# Designing a minibinder for a Bacteroidales response regulator

The target is a response regulatory domain-containing protein from Bacteroidales.

Target sequence: MEPEKRPIILIAEDDESNYLLLFALLKRDYQIIHAHDGIEAIQLFKNFPPDAILMDIKMPHMDGLTAMQTIREIDHDIPIIVVSAYAYEQDKQTAYSCGCNAYIMKPVDAKKLTSTISLLLSIKEHHISIH

Starting binder: MSRLEELEEMEEAVKKVEDALQRPAGRIGYGIAKALLEDDLSDEEHDFLISLQRRAAQEWGKPLEVLQGIVKELRELMEEERRRERQ

Co-folded model of the target and the binder:
Amino acid sequence: MEPEKRPIILIAEDDESNYLLLFALLKRDYQIIHAHDGIEAIQLFKNFPPDAILMDIKMPHMDGLTAMQTIREIDHDIPIIVVSAYAYEQDKQTAYSCGCNAYIMKPVDAKKLTSTISLLLSIKEHHISIH
Amino acid sequence: MSRLEELEEMEEAVKKVEDALQRPAGRIGYGIAKALLEDDLSDEEHDFLISLQRRAAQEWGKPLEVLQGIVKELRELMEEERRRERQ
């Protein structure tokens, strides 16, 4: 049933203020799972598979690049969006080489964030439907 | 101090300013997020807060983009200097 099918977004973000903004921007359209570091992101991904992941790069214990690589060993297709304070070309290229599907710079633009999520979920749904 | 060391010091100084600008941007985002989470928010109030968030992100993004462009230019100059010193 269409109104009961809200995609699940896993947000990996250690900063409370950054997380709260992402949650506030997305809660009306999505179910949200919060991971506080890369280790928790992997654990939650395995236990409660989301439809897409927002991944901050700089987190304690395990950074987002390492977490993303681990997740990619398990799921080649899940949309992963990197959200980072850094927009240097080398950092973006590294994130894409580790498996992200999009890279969004902080401060996050609400419309760019929501449209990116919607687009990537649309591509995943289409791929699944064609199989 | 070598030319390369001078460029590295300039890059570090610019990155410190960039890091310092992230904190007030985050505080503004947090304030808007708290407003977005109010229980009795109308659709019109929600849309206004989203537009405010987008404008705030744009205004704080501009100086950050300038600083990041300066770092990019400094990194390019450092690469050129490394090539010259190797020759």

All structures and binding outcomes here are computer predictions, not laboratory measurements.

## The target's helices and loops

What happens when the starting binder takes L37M and R54K? Its L37 rests against target L20, F23, A24 and K27, while R54 forms a salt bridge with target D109 beside the like-charged K111.

Predicted affinity decreases sharply, so the start remains the current lead. M37 loses L20, and K54 touches only K111. Either the poorer hydrophobic fit or the missing charge pair could be responsible.

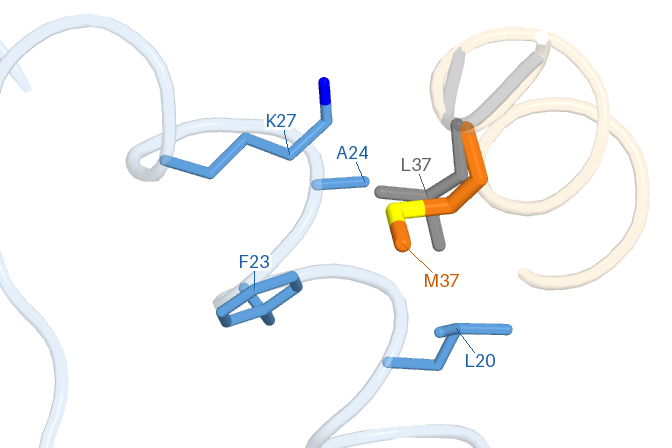
L37M beside target L20, F23, A24 and K27, with the old side chain gray, the new one orange and target residues blue. The close-ups each come from a single predicted structure, whose polar contacts are dashed; the text goes by what most predictions agree on, which may be fewer bonds.

What does Q68F do, replacing a glutamine in the binder's second helix that touches target Y88 and hydrogen-bonds to the backbone of A85?

Predicted affinity increases, and this variant becomes the current lead. F68 lies against target Y86, A87, Y88 and M105. Covering this aromatic and nonpolar patch probably outweighs the lost hydrogen bond.

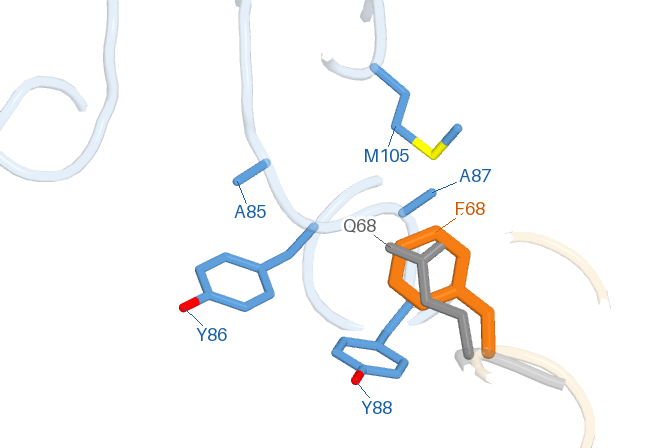
Q68F with target A85, Y86, A87, Y88 and M105.

How do E18I and D43E fare together? On the binder's first helix, E18 hydrogen-bonds to target Y88; on the second, D43 forms a salt bridge with target R28.

The pair increases predicted affinity, and both mutations join the current lead. I18 meets target Y86 and Y88, E43 keeps the bridge, and binder Q22 gains contact with target A85. Nonpolar cover for the tyrosines may help, though neither mutation is tested alone.

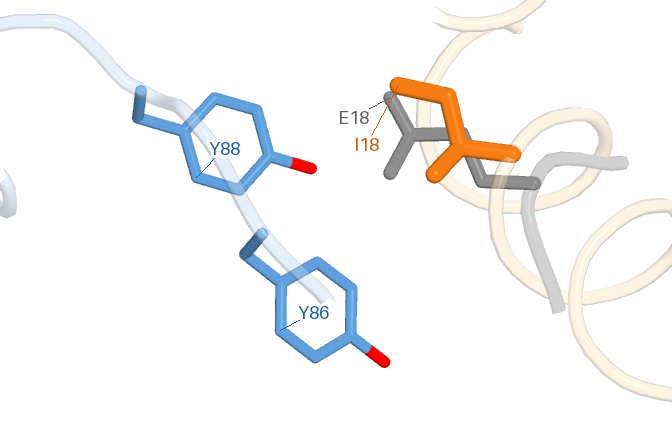
E18I with target Y86 and Y88.

What if R54A replaces the arginine paired with target D109, while F68Q removes the ring lying against target Y86, A87, Y88 and M105?

Predicted affinity decreases, and neither mutation is kept. A54 retains only target K111, and Q68 only A87 and Y88. Losing the salt bridge and uncovering the patch may both contribute.

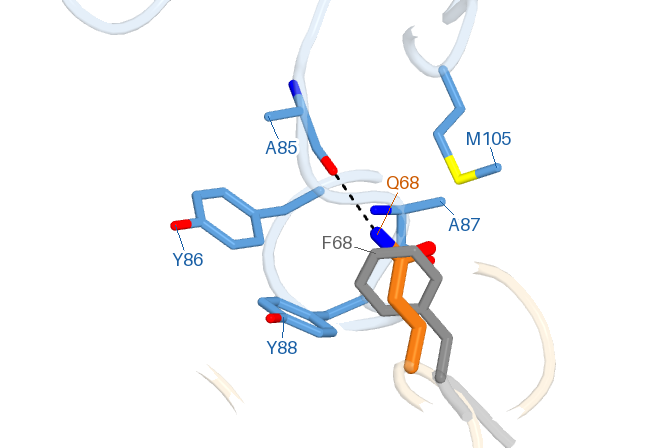
F68Q with target A85, Y86, A87, Y88 and M105.

What comes of Y30T with Q53Y? Binder Y30 touches target S17 and L20, while Q53 touches target L25 and hydrogen-bonds to the backbone of V108 and A110.

A large decrease in predicted affinity rules out the pair. T30 loses L20; Y53 adds nonpolar contacts but gives up the A110 bond. Target D109 also loses its salt bridge to binder R54 and its contacts with A57 and Q58, suggesting that the bulky tyrosine displaces this stretch of helix.

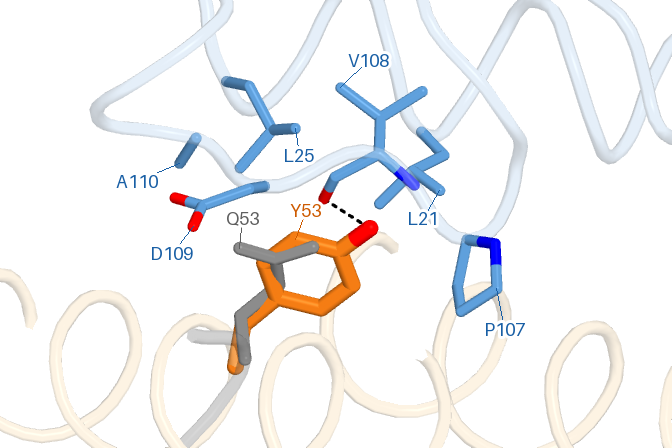
Q53Y with target L21, L25 and P107 through A110.

Does E65N matter, at a binder position that only grazes target M105?

Predicted affinity is essentially unchanged, and the current lead stays. N65 is just as marginal a neighbor of M105, so the charge here seems to matter little.

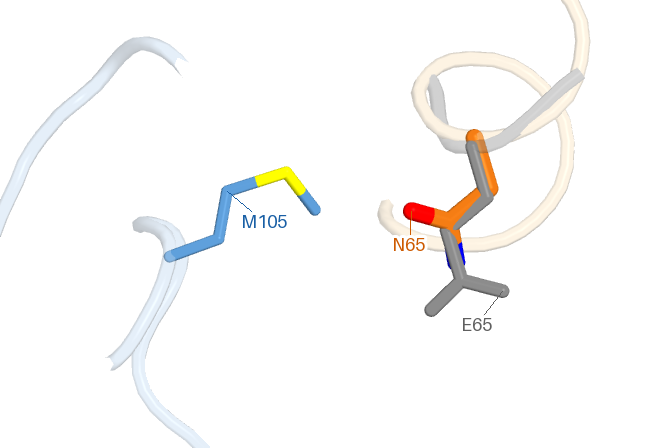
E65N with target M105.

How does the target's helical surface take L36F and L37F? Both binder leucines touch target A24, and L37 also reaches L20, F23 and K27.

Predicted affinity decreases steeply, so the leucines stay. The rings keep those contacts and F36 adds target L25, but binder Q22 loses contacts with target A85 and K106, and binder A25 leaves target P107. The extra bulk may shift the first helix away from the loops.

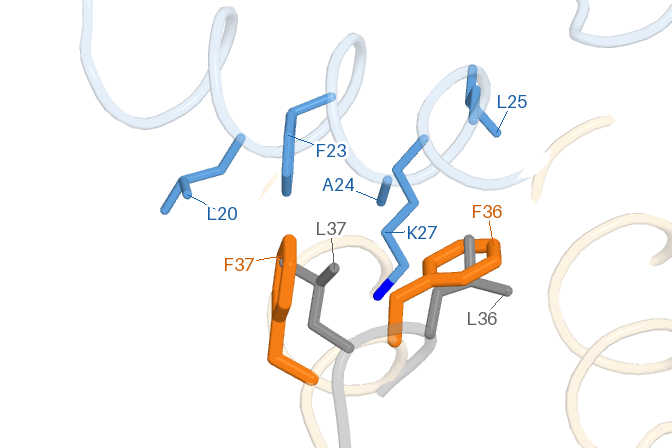
L36F and L37F with target L20, F23, A24, L25 and K27.

## Around target Y86 and P107

What about A56N, where the binder's alanine has no lasting contact with the target?

Predicted affinity holds about level, and the mutation is left behind. N56 brushes target P107. Binder Q53 gains target L21 but loses its bond to A110, and binder Q58 loses its bond to target D109, changes that may roughly cancel.

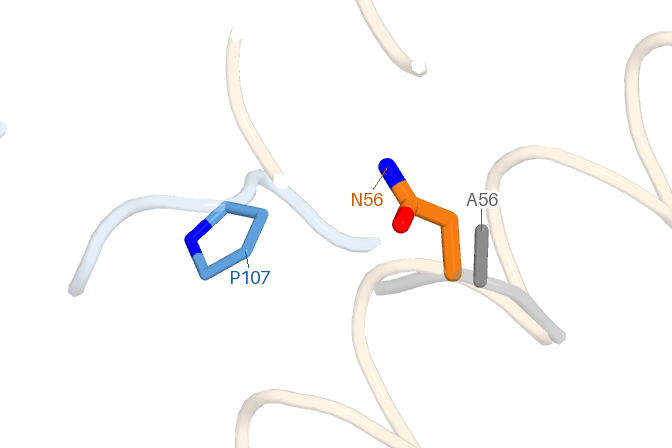
A56N with target P107.

What follows from I18D and D19V, when binder I18 covers target Y86 and Y88, and D19 hydrogen-bonds to that same Y86?

Predicted affinity decreases greatly, and the current lead stands. D18 hydrogen-bonds to Y88, but V19 makes no stable contact, and binder F68 also loses Y86. Stripping partners from this tyrosine is a plausible cause, alongside losses at binder Q22 and A57.

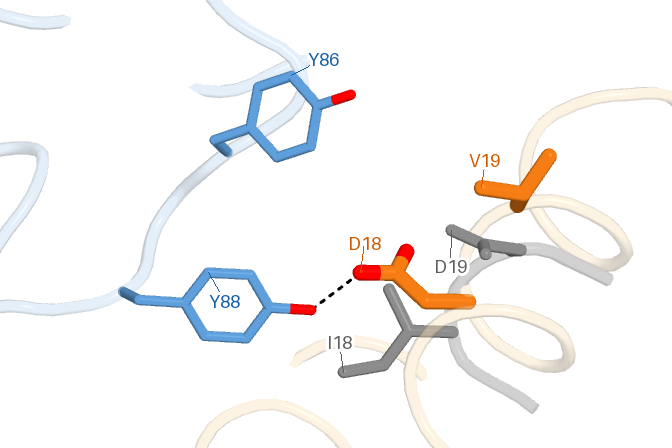
I18D and D19V with target Y86 and Y88.

And A20P, at a position in the binder's first helix with no regular target partner?

It decreases predicted affinity and is dropped. P20 has no partner either, yet binder Q22 loses its hydrogen bond to target K106. Proline lacks the backbone hydrogen that helices rely on, so it may distort this turn.

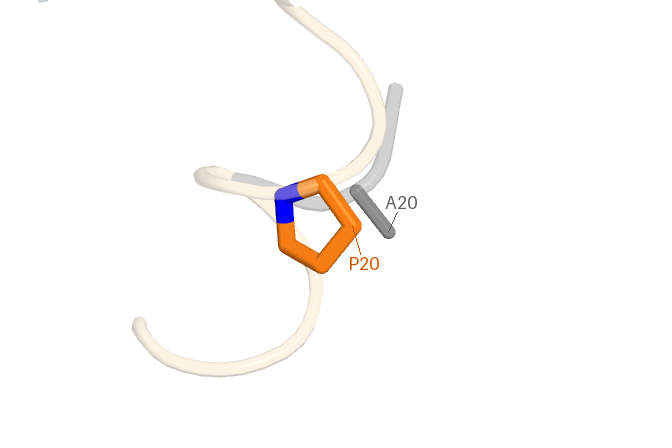
A20P, with no target residue near enough to draw.

How do Q22H and L64F combine? Binder Q22 hydrogen-bonds to the target backbone at A85 and K106, and L64 leans on target M105.

Little changes in predicted affinity, and neither is adopted. H22 keeps A85 but loses K106, while F64 adds target P107 as binder A25 loses it. The gain may offset the losses.

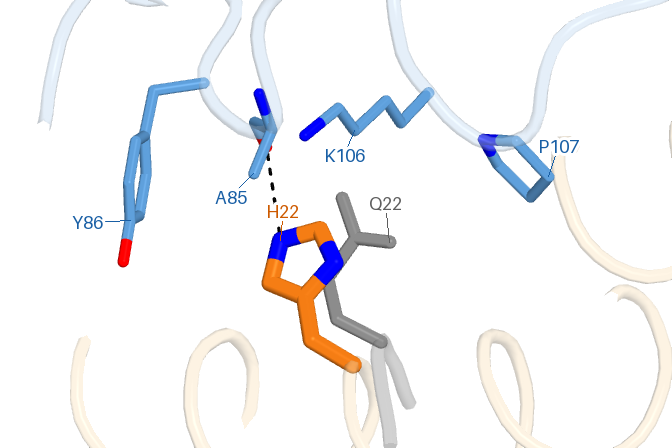
Q22H with target A85, Y86, K106 and P107.

## The target loop from M105 to D109

What is the effect of A25K with Q53V? Binder A25 sits against target P107, and Q53 touches target L25 while bonding to the backbone of V108 and A110.

Predicted affinity decreases drastically, and the variant is set aside. It has no reliably modelled placement, so its contacts are unknown. Lysine may crowd P107, and valine's side chain cannot form glutamine's hydrogen bonds.

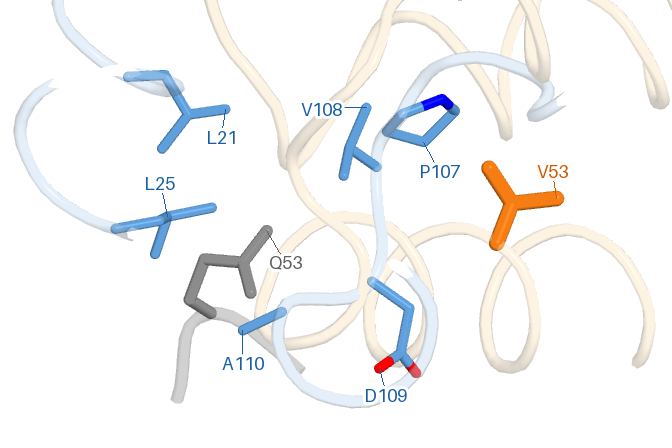
Q53V, overlaid on the earlier design's pose, with target L21, L25 and P107 through A110.

What if Q53N simply shortens the amide that bonds to target V108 and A110?

Predicted affinity stays much the same, and Q53 remains. N53 keeps both bonds but leaves target L25; binder I50 gains target A110, and Q22 loses its bond to target K106. The backbone bonds may matter more here than side-chain length.

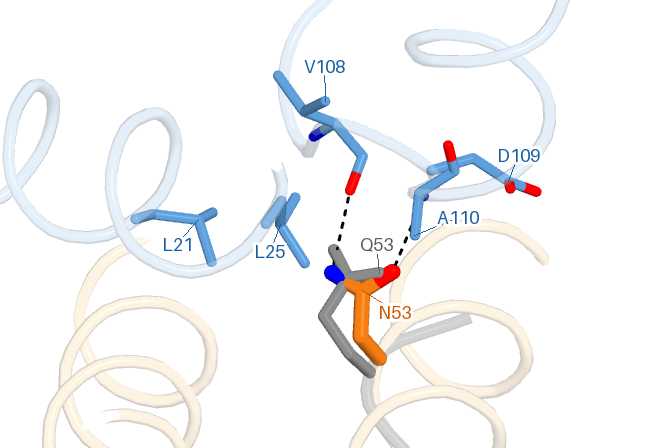
Q53N with target L21, L25, V108, D109 and A110.

Where do A57Y and F68V take the design? Binder A57 nestles against target P107 and D109, while F68 spans target Y86, A87, Y88 and M105.

The result is a large decrease in predicted affinity, and both are discarded. Y57 keeps only D109, V68 keeps only Y88, and binder Q22 and Q58 lose hydrogen bonds. Tyrosine may be too large for its site, and valine too small for its patch.

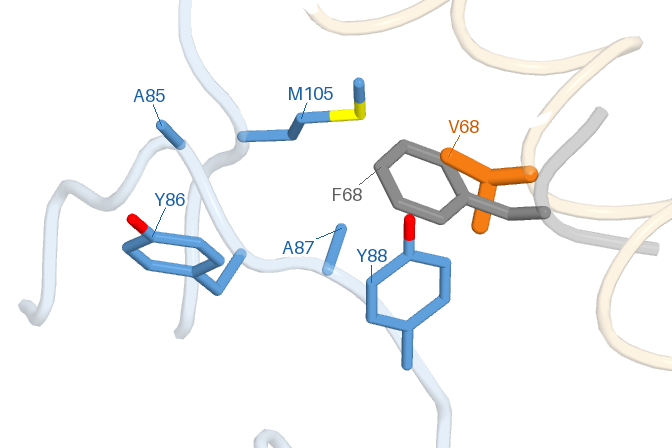
F68V with target A85, Y86, A87, Y88 and M105.

What do W60F and E65N do together, given that binder W60 only skims target P107 and E65 grazes target M105?

Predicted affinity increases, and both enter the current lead. F60 settles against P107, while N65 remains peripheral. Since E65N alone makes little difference, the smaller ring's fit against proline is the likelier cause.

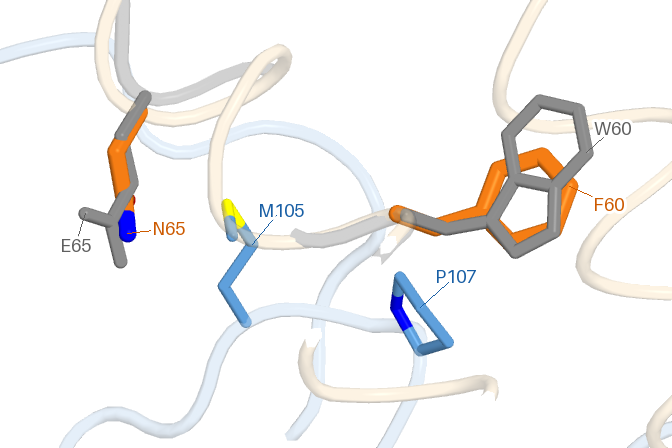
W60F and E65N with target M105 and P107.

## The surfaces at target L20 and Y88

How does A33M fare, where the binder's alanine meets target L20 and L21?

Predicted affinity decreases, so alanine stays. M33 touches the same leucines, but binder Y30 loses L20, and binder Q53 and Q58 lose hydrogen bonds to target A110 and D109. The longer side chain may wedge the surfaces apart.

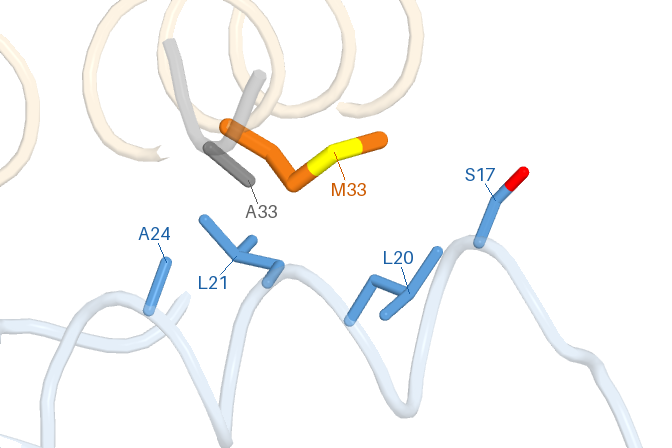
A33M with target S17, L20, L21 and A24.

What does V71I change, enlarging a binder valine that touches target Y88?

Predicted affinity hardly moves, and the current lead is retained. I71 still touches Y88 while binder I18 loses it, so one contact may simply replace another.

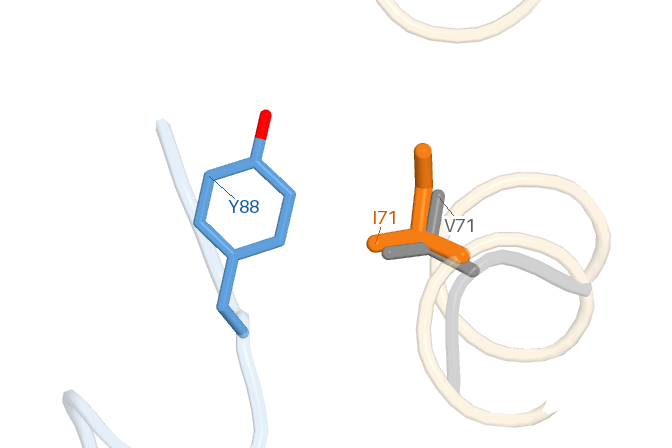
V71I with target Y88.

## The whole interface

The best design carries E18I, D43E, W60F, E65N and Q68F. Its interface is confidently modelled, and its predicted affinity is far above the start's.

Final binder: MSRLEELEEMEEAVKKVIDALQRPAGRIGYGIAKALLEDDLSEEEHDFLISLQRRAAQEFGKPLNVLFGIVKELRELMEEERRRERQ

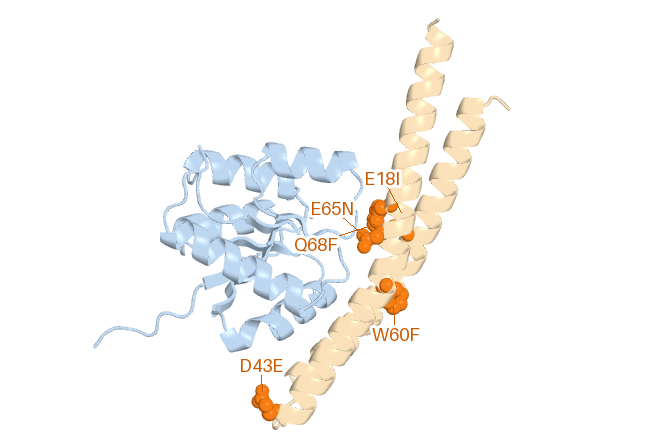
The final complex, with the target pale blue, the binder pale orange and side chains that differ from the start as orange spheres.

What does this target want from a binder?

The predictions favor nonpolar cover for its loops: phenylalanine at binder position 68 over target Y86 to Y88 and M105, isoleucine at 18 and valine or isoleucine at 71 beside target Y88, and phenylalanine at 60 against target P107. The favored design also keeps binder Y30, L36 and L37 on the target's helical surface. Its polar anchors are amides at 22 and 53 for the target backbone, an acid at 43 for target R28, and R54 and Q58 for target D109.

The predictions disfavor proline at binder position 20 and methionine at 33. With less certainty, because the mutations come in pairs, they also argue against bulk at 25 and 57, rings at 36, 37 and 53, and giving up the contacts with target Y86 or D109.